Tuning a helical minibinder against a bacterial DUF2249 protein

A tyrosine on one of the target's helices is the most distinctive residue of this site, with a proline one turn away and a histidine in a nearby loop. The target is a bacterial DUF2249 domain-containing protein, and the binder is a helical minibinder of 93 residues.

Target sequence: MAPEASTLDVREISPRERHPLIFQSFEDLTPGQSFTLVNDHDPKPLYYQLMAEHPGQAGWEYLESGPEVWQVRITRLAN

Starting binder: SKLVEKAINELYKLAKEGKEKELKEKLKEYWNIFYAQATPKQIEKVEERGAEMYVTNPKADRYIARGMIEAAKNGNKGLFVDWFYVIFDPLLQ

Folding the sequences together gives this model.
């Protein structure tokens, strides 16, 4: 089971392990549910990757936009 | 791994210098190197996600290379490394 589904803070996770963890958390969401990603920089590459690999399936809402803390609500869309 | 660290350092240098063409070429070279060493499970993941497009599709490789250059020129190593893993994640897990 994933940790708490509402917030995923990756700031102390190795850069190599961040994307697999975030993608697993997204894939584990039930449609209509979301989690908040907390990151130490703009997660724009993840946004690009989600839209490329899961077109039409992901919602993305910046809740905090740095400079030090970035928070994004990531939603698995029910379609 | 030493190879991954070498790749990141070499690509980062090209990106800091704004050498977009050379950066895209080096990304393809590292793709081939990592693919040649990939396990069957890693190759399965590449195919499942269609990840080869990140180095073969001209829109994708340009967008990523420009993102890497912007990150490197701004001194944002974390953002640069995230772009790196968009391409190489399935080959390195």
């Amino acid at each position: 089971m994933a940790p708490e589904a509402s917030t995923l803070d990756v700031r102390e996770i190795s850069p190599r392990e961040r994307h697999p963890l975030i993608f697993q958390s997204f894939e584990d969401l039930t449609p209509g549910q979301s989690f908040t990603l907390v990151n130490d920089h703009d997660p724009k590459p993840l946004y690009y990757q989600l839209m490329a690999e899961h077109p039409g399936q992901a919602g993305w809402e910046y809740l905090e936009s740095g400079p030090e803390v970035w928070q994004v609500r990531i939603t698995r869309l029910a379609n | 791994s030493k190879l991954v660290e070498k790749a990141i350092n070499e690509l980062y240098k090209l990106a800091k210098e704004g050498k977009e063409k050379e950066l895209k070429e080096k990304l393809k070279e590292y793709w081939n190197i990592f693919y040649a060493q990939a396990t069957p499970k890693q190759i399965e993941k590449v195919e499942e996600r269609g990840a080869e497009m990140y180095v073969t599709n001209p829109k994708a490789d340009r967008y990523i290379a420009r993102g890497m250059i912007e990150a490197a020129k701004n001194g944002n190593k974390g953002l640069f490394v995230d772009w790196f893993y968009v391409i190489f994640d399935p080959l390195l897990q």

In the starting design, the binder's Tyr54 (helix 4), Tyr63 and Ile64 (helix 5) and Trp83 (helix 6) gather around that tyrosine, Tyr48. Helix 6 also runs across the target's His41 and Pro45 and reaches its Pro15 to Pro20 segment, while the binder's Arg49 pairs with the target's Glu53.

All structures and binding outcomes here are computational estimates, and none has been measured. Each step makes one or two swaps in the binder and is compared with the incumbent, the best design so far.

Step 1. M53K, in helix 4, is predicted to bind better than the starting design. The methionine has no lasting contact with the target, whereas the lysine lies against the target's Ala52 and hydrogen bonds to its backbone. A long side chain with a donor at its tip can reach a backbone carbonyl, which plausibly explains the gain, even though the binder's Asp82 loses its packing against the target's His41. M53K is carried forward.

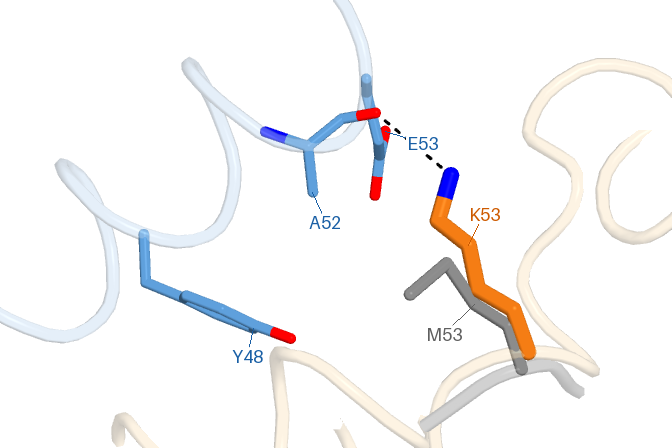
M53K is shown near the target's Tyr48, Ala52 and Glu53, with the old side chain gray, the new one orange and target residues blue. These views use one predicted model apiece and draw its polar contacts as dashes; the description keeps to bonds found in a majority of the models.

Step 2. D61F/L79Q scores above the incumbent. In helix 6, Gln79 keeps the leucine's contacts with the target's His41 and Pro45 and adds a hydrogen bond to the Asp42 backbone, which leucine cannot make. Elsewhere, the binder's Glu70 gains a salt bridge with the target's Lys44, and its Leu92 backbone bonds to the target's Arg16. Position 61, in helix 5, has no steady target contact before or after, so the glutamine is the likelier contributor, although the pair cannot prove it. Both swaps join the incumbent.

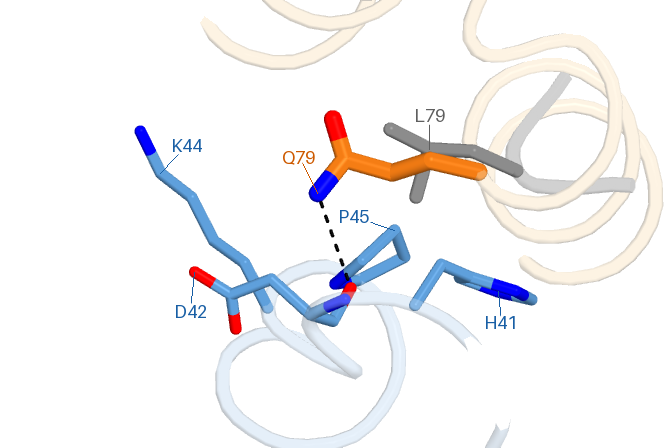
L79Q is shown beside the target's His41, Asp42, Lys44 and Pro45.

Step 3. R49Y/Y63Q is predicted to bind more weakly. Arg49, in helix 3, forms a salt bridge with the target's Glu53, and the uncharged tyrosine only grazes that residue. Gln63 still rests against the target's Tyr48. The lost charge pair is the more obvious suspect, though the binder's Tyr85 also slips off the target's His19. Neither swap is kept.

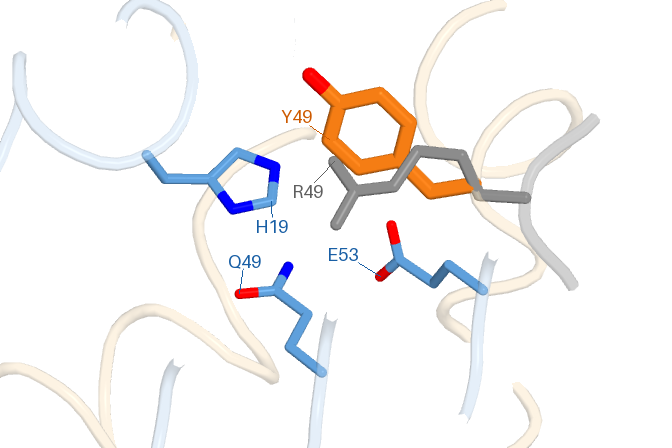
R49Y is shown with the target's His19, Gln49 and Glu53.

Step 4. W83V scores far below the incumbent and is dropped. The tryptophan in helix 6 spans the target's Pro45 and Tyr48, and with valine the binder cannot be placed reliably on the target. A broad indole ring suits both proline and aromatic surfaces, and valine is probably too small to bridge the two.

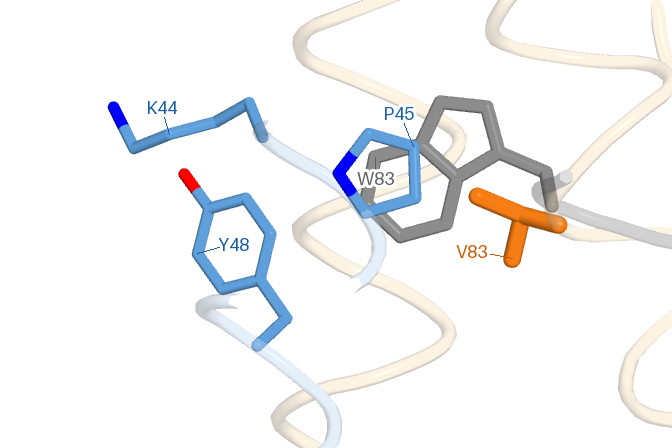
W83V is shown facing the target's Lys44, Pro45 and Tyr48.

Step 5. Q79K/D82Y is predicted to be very harmful. In the incumbent, these helix 6 neighbours hold the same target loop, Gln79 through the Asp42 backbone and Asp82 through a hydrogen bond to His41. The variant has no trustworthy bound structure, so its contacts are unknown. Adding a positive charge and a bulky ring may disrupt this polar patch, but the blame cannot be divided. The incumbent stays.

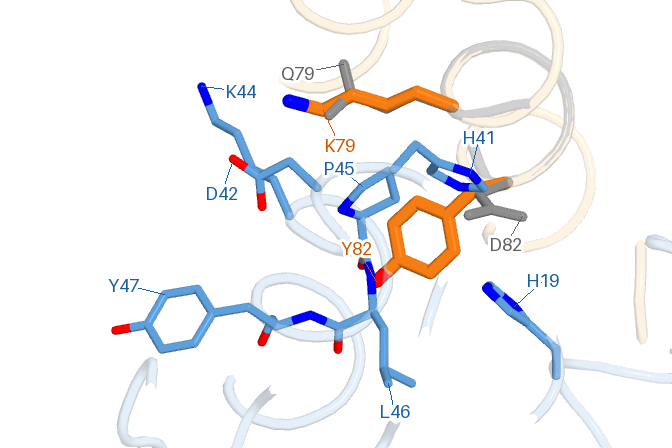
Q79K/D82Y is laid onto the earlier design's pose, near the target's His19, His41, Asp42 and Pro45.

Step 6. With I64E/V86N, the design is predicted to bind much worse. Glu64, in helix 5, gives up the isoleucine's contact with the target's Tyr48. Asn86, in helix 6, keeps the valine's contacts with the target's Pro45 and Gln49 and adds hydrogen bonds to His19 and the Pro45 backbone. Meanwhile the binder's Tyr54 loses its hold on the target's Tyr48 and Ala52 and its bond to Glu53. The new polar contacts apparently cannot pay for a loosened nonpolar cluster, and the pair is discarded.

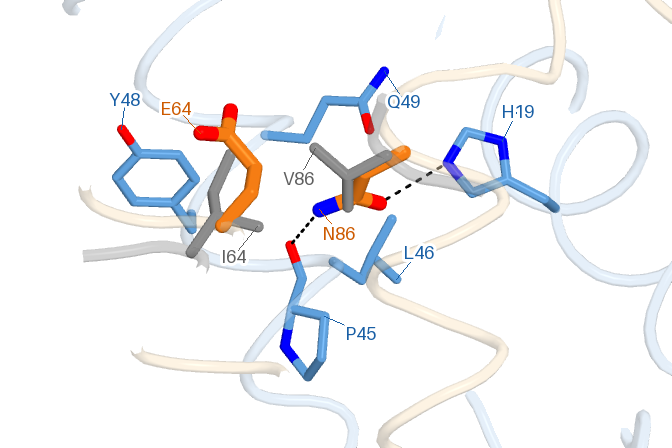
I64E/V86N is shown with the target's His19, Pro45, Tyr48 and Gln49.

Step 7. E70D/D82K scores far below the incumbent, which stays in place. The first swap shortens the helix 5 side chain that reaches the target's Lys44, and the second reverses the charge of the residue bonded to the target's His41. No dependable complex emerges. Either change could be costly, since a salt bridge needs reach and lysine cannot accept a hydrogen bond as aspartate does.

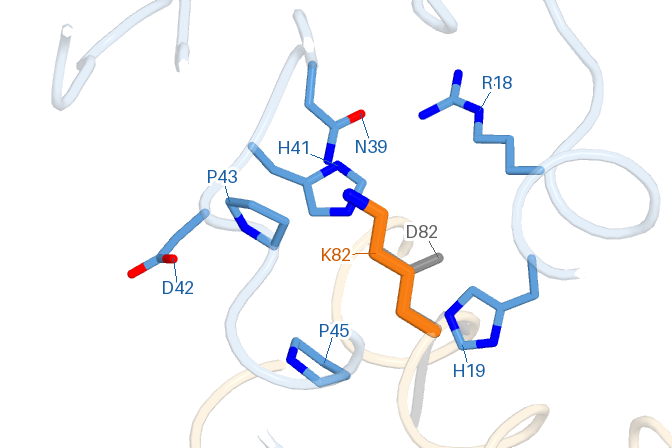
D82K is laid onto the earlier design's pose, among the target's Arg18, His19, His41 and Pro45.

Step 8. Q79Y alone is predicted to bind much more weakly. Tyrosine still touches the target's His41 and Pro45, but the bond to the Asp42 backbone disappears, as does the salt bridge from the binder's Glu70 to the target's Lys44. Covering the same residues thus seems insufficient, and a rigid ring may fit this spot poorly. Gln79 is retained.

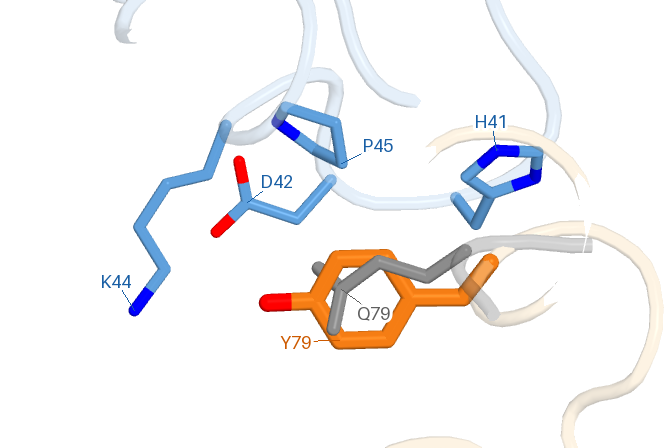
Q79Y is shown against the target's His41, Asp42, Lys44 and Pro45.

Step 9. E70I/Q79H is predicted to be strongly harmful. Ile70 has no charge to offer the target's Lys44 and makes no steady target contact. His79 stays against the target's His41 and Pro45 but misses the Asp42 backbone. Losing these neighbouring polar links together probably explains the drop, and neither swap goes forward.

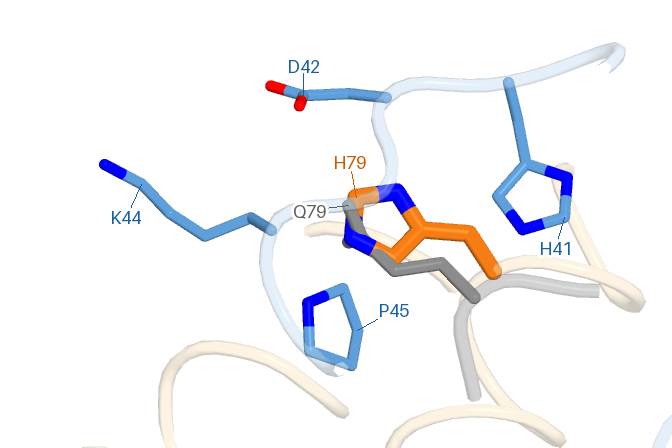
Q79H is shown with the target's His41, Asp42, Lys44 and Pro45.

Step 10. Y63K is predicted to be harmless, scoring about level with the incumbent. Lysine leans on the target's Tyr48 as the tyrosine does, presumably through its methylene groups, so this helix 5 position seems not to need a ring. Farther away, the binder's Asp89 gains contact with the target's His19 and its Tyr85 loses the target's Pro15. With no gain, Tyr63 stays.

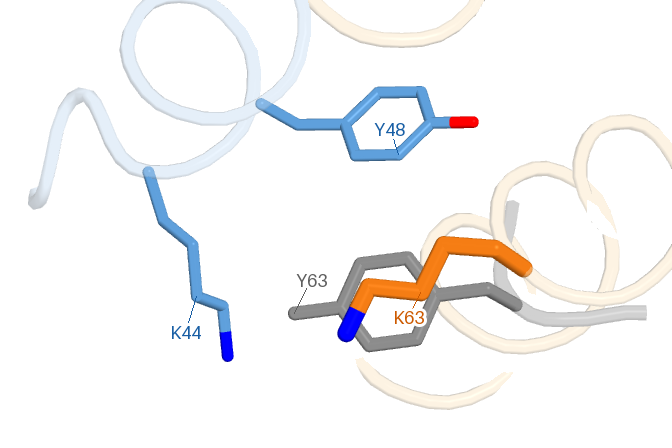
Y63K is shown beside the target's Lys44 and Tyr48.

Step 11. Y54F/D82N scores far below the incumbent, and the model finds no convincing way to seat it. Phe54, in helix 4, lacks the hydroxyl with which tyrosine can bond to the target's Glu53, and Asn82 removes the negative charge next to the target's His41. Both swaps roughly preserve shape, which suggests that at least one of those polar groups matters a great deal. The pair is rejected.

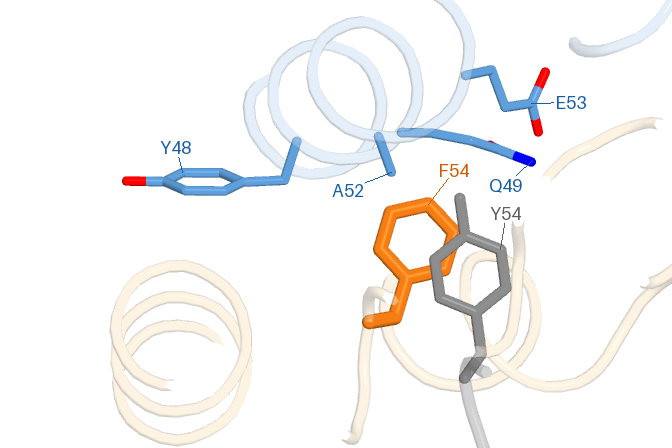
Y54F is shown with the target's Tyr48, Gln49, Ala52 and Glu53.

Step 12. Y63L leaves predicted binding about the same. Leucine takes over the contact with the target's Tyr48, while the binder's Tyr85 again loses the target's Pro15. Together with step 10, this suggests that quite different side chains can supply the hydrocarbon surface needed at position 63. The incumbent is unchanged.

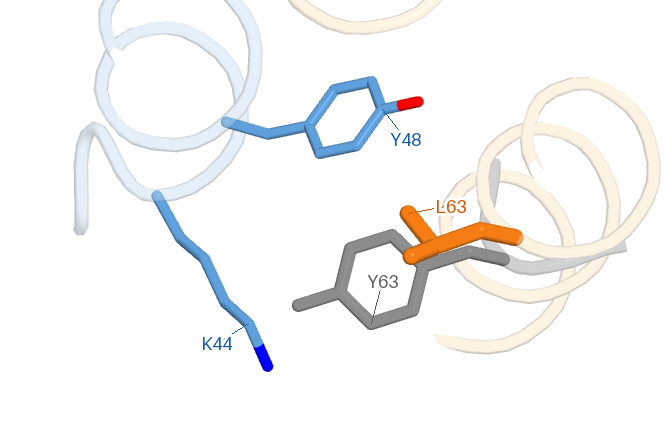
Y63L is shown next to the target's Lys44 and Tyr48.

Step 13. D82E/D89G, both in helix 6, is predicted to bind worse. Glu82 keeps the hydrogen bond to the target's His41 and the contact with Pro45, and adds a salt bridge to Arg18. Gly89 gives up only a glancing touch on the target's Pro20, and the binder's Tyr85 loses the target's His19. The contacts do not readily explain the loss. Glycine may destabilize the helix, or the longer acid may fit less comfortably. Neither is adopted.

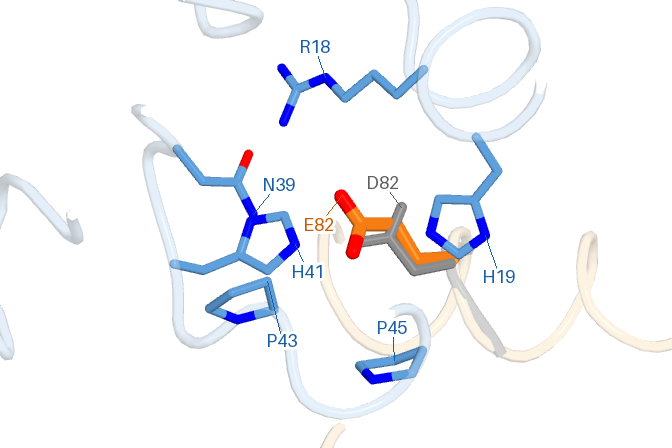
D82E is shown among the target's Arg18, His19, His41 and Pro45.

Step 14. D82F on its own is predicted to be very harmful. Aspartate bonds to the target's His41 and sits against Pro45, whereas the phenylalanine variant has no reliable bound arrangement. Here the effect belongs to position 82 alone, although the cause could be the lost bond, the lost charge or the added bulk. Asp82 remains.

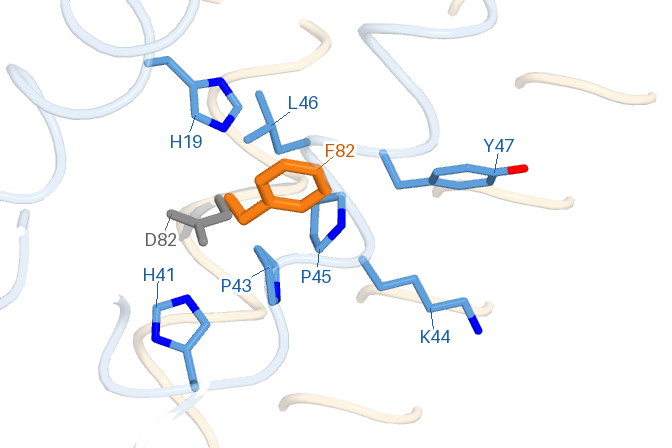
D82F is laid onto the earlier design's pose, near the target's His19, His41 and Pro45.

Step 15. Q79H by itself scores below the incumbent and is set aside. Like tyrosine, histidine touches the target's His41 and Pro45 without bonding to the Asp42 backbone, and the binder's Glu70 loses its bridge to the target's Lys44. The drop is smaller than in step 9, suggesting that E70I adds a cost there. Since both variants lack the salt bridge, that contact alone does not explain the difference.

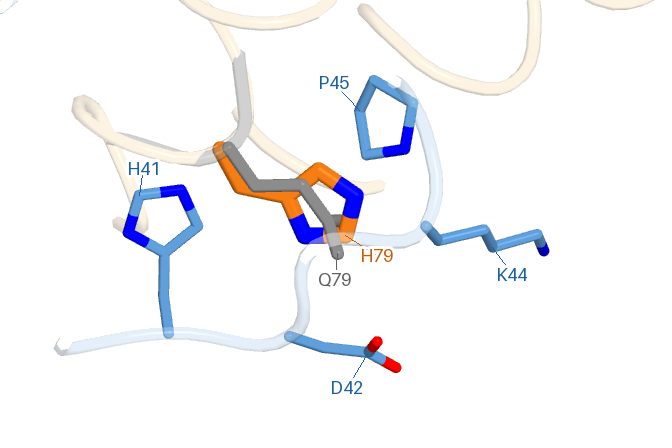
Q79H is shown beside the target's His41, Asp42, Lys44 and Pro45.

Step 16. Y54N/D82Y is predicted to bind far worse and yields no credible complex. Asparagine removes the ring that covers the target's Tyr48, Ala52 and Glu53, while tyrosine replaces the small acid facing the target's His41. The result agrees with the other aromatic swaps at position 82, but it says little about Y54N alone. Both are dropped.

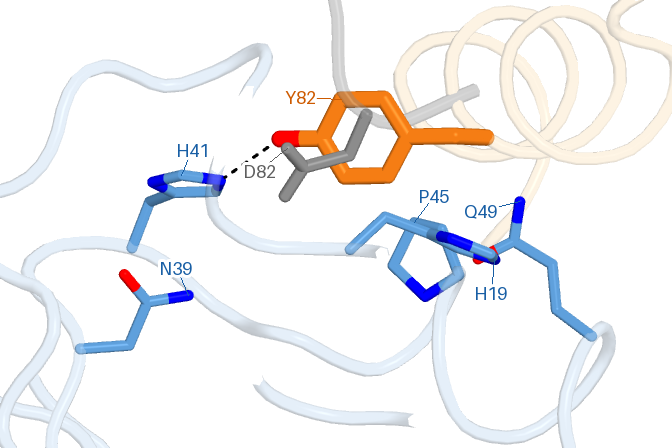
D82Y is shown with the target's His19, Asn39, His41, Pro45 and Gln49.

Step 17. Q79N/D82T scores far below the incumbent. Asn79 preserves the bond to the target's Asp42 backbone and the contact with Pro45, and Thr82 lies against the target's His19 and Pro45. Neither, however, engages His41 any longer. Releasing that target histidine is a plausible cause, and the backbone bond evidently cannot rescue this pair. The incumbent holds.

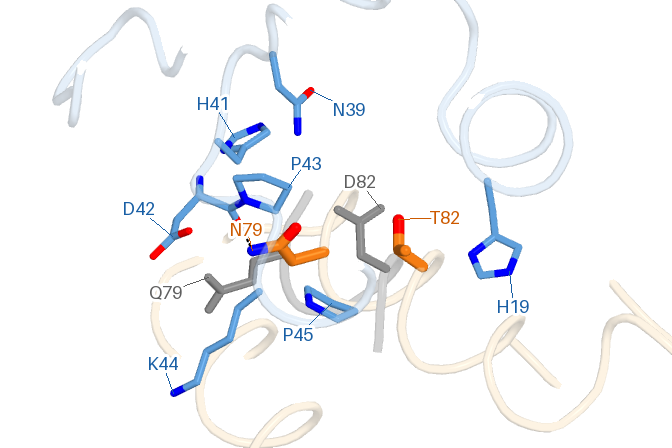
Q79N/D82T is shown near the target's His19, His41, Asp42 and Pro45.

Step 18. Y63M/G78W is predicted to bind more weakly. Met63 keeps the contact with the target's Tyr48. In helix 6, Gly78 only brushes the target's His41, while tryptophan reaches both His41 and Pro15, and the binder's Tyr85 loses the target's His19. Given the tolerance seen at position 63, crowding by the tryptophan is the likelier cause, though it is not tested alone. Neither swap is kept.

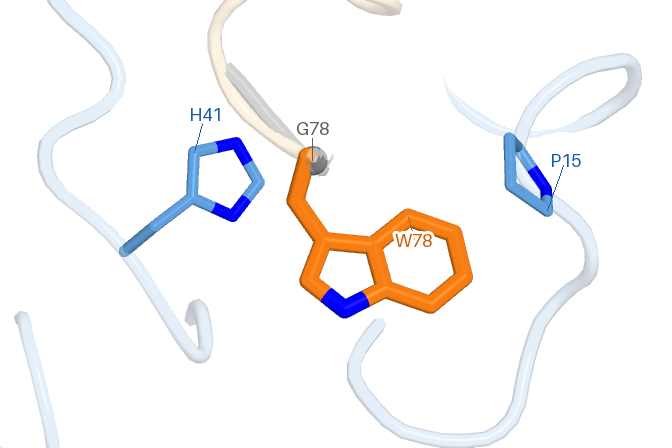
G78W is shown with the target's Pro15 and His41.

Step 19. R49K/D89Q scores about the same as the incumbent. Lys49 preserves the salt bridge from helix 3 to the target's Glu53, and Gln89 rests more fully on the target's Pro20 than aspartate does. Set beside step 3, this suggests that positive charge is what counts at position 49. The incumbent is retained.

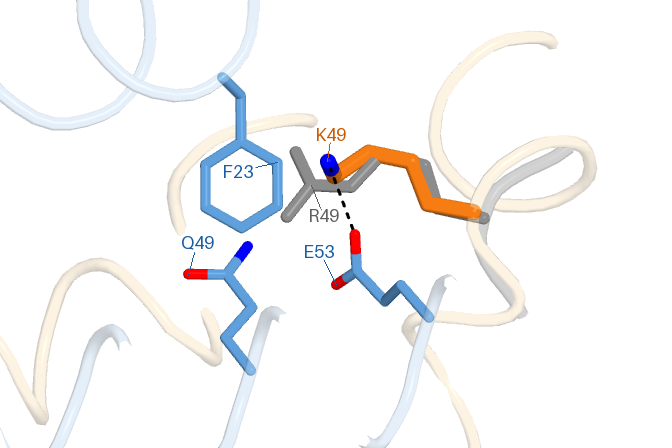
R49K is shown with the target's Phe23, Gln49 and Glu53.

The best design overall is the one from step 2, carrying M53K/D61F/L79Q. It is predicted to bind much more tightly than the start, and its interface is modelled with confidence. The bond from Lys53 to the target's Ala52 comes and goes among the variants and is absent from this final model, so the explanation for step 1 remains tentative.

Final binder: SKLVEKAINELYKLAKEGKEKELKEKLKEYWNIFYAQATPKQIEKVEERGAEKYVTNPKAFRYIARGMIEAAKNGNKGQFVDWFYVIFDPLLQ

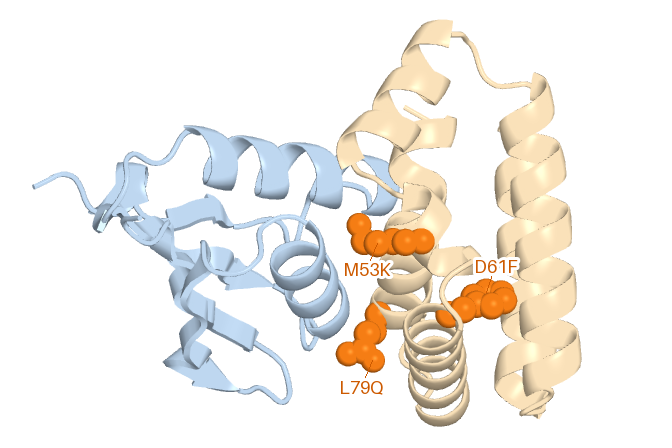
The whole final complex is shown with the target pale blue, the binder pale orange and the side chains of M53K/D61F/L79Q as orange spheres.

For this target, the predictions favor a nonpolar core over its Pro45 and Tyr48, bordered by well-placed polar groups. On the binder, that core is a large aromatic at position 83, supported by Tyr54, Ile64 and Val86, though those three are changed only in paired swaps. At the target's His41 and Asp42, the preferred partners are glutamine at 79, which both touches the histidine and bonds to the backbone, and aspartate at 82. Every variant that replaces Asp82 scores lower, although only phenylalanine is tried alone.

Around the edge, the predictions favor complementary charges, with glutamate at 70 for the target's Lys44 and arginine or lysine at 49 for its Glu53. They also prefer lysine to methionine at binder position 53, while position 63 accepts tyrosine, leucine or lysine. They argue against shrinking Trp83 and against rings at 79 or 82, and, less certainly, against polar residues at 64 and 86 together or bulk at 78. Several lower-scoring variants gain contacts, so a new contact should always be weighed against what the swap displaces.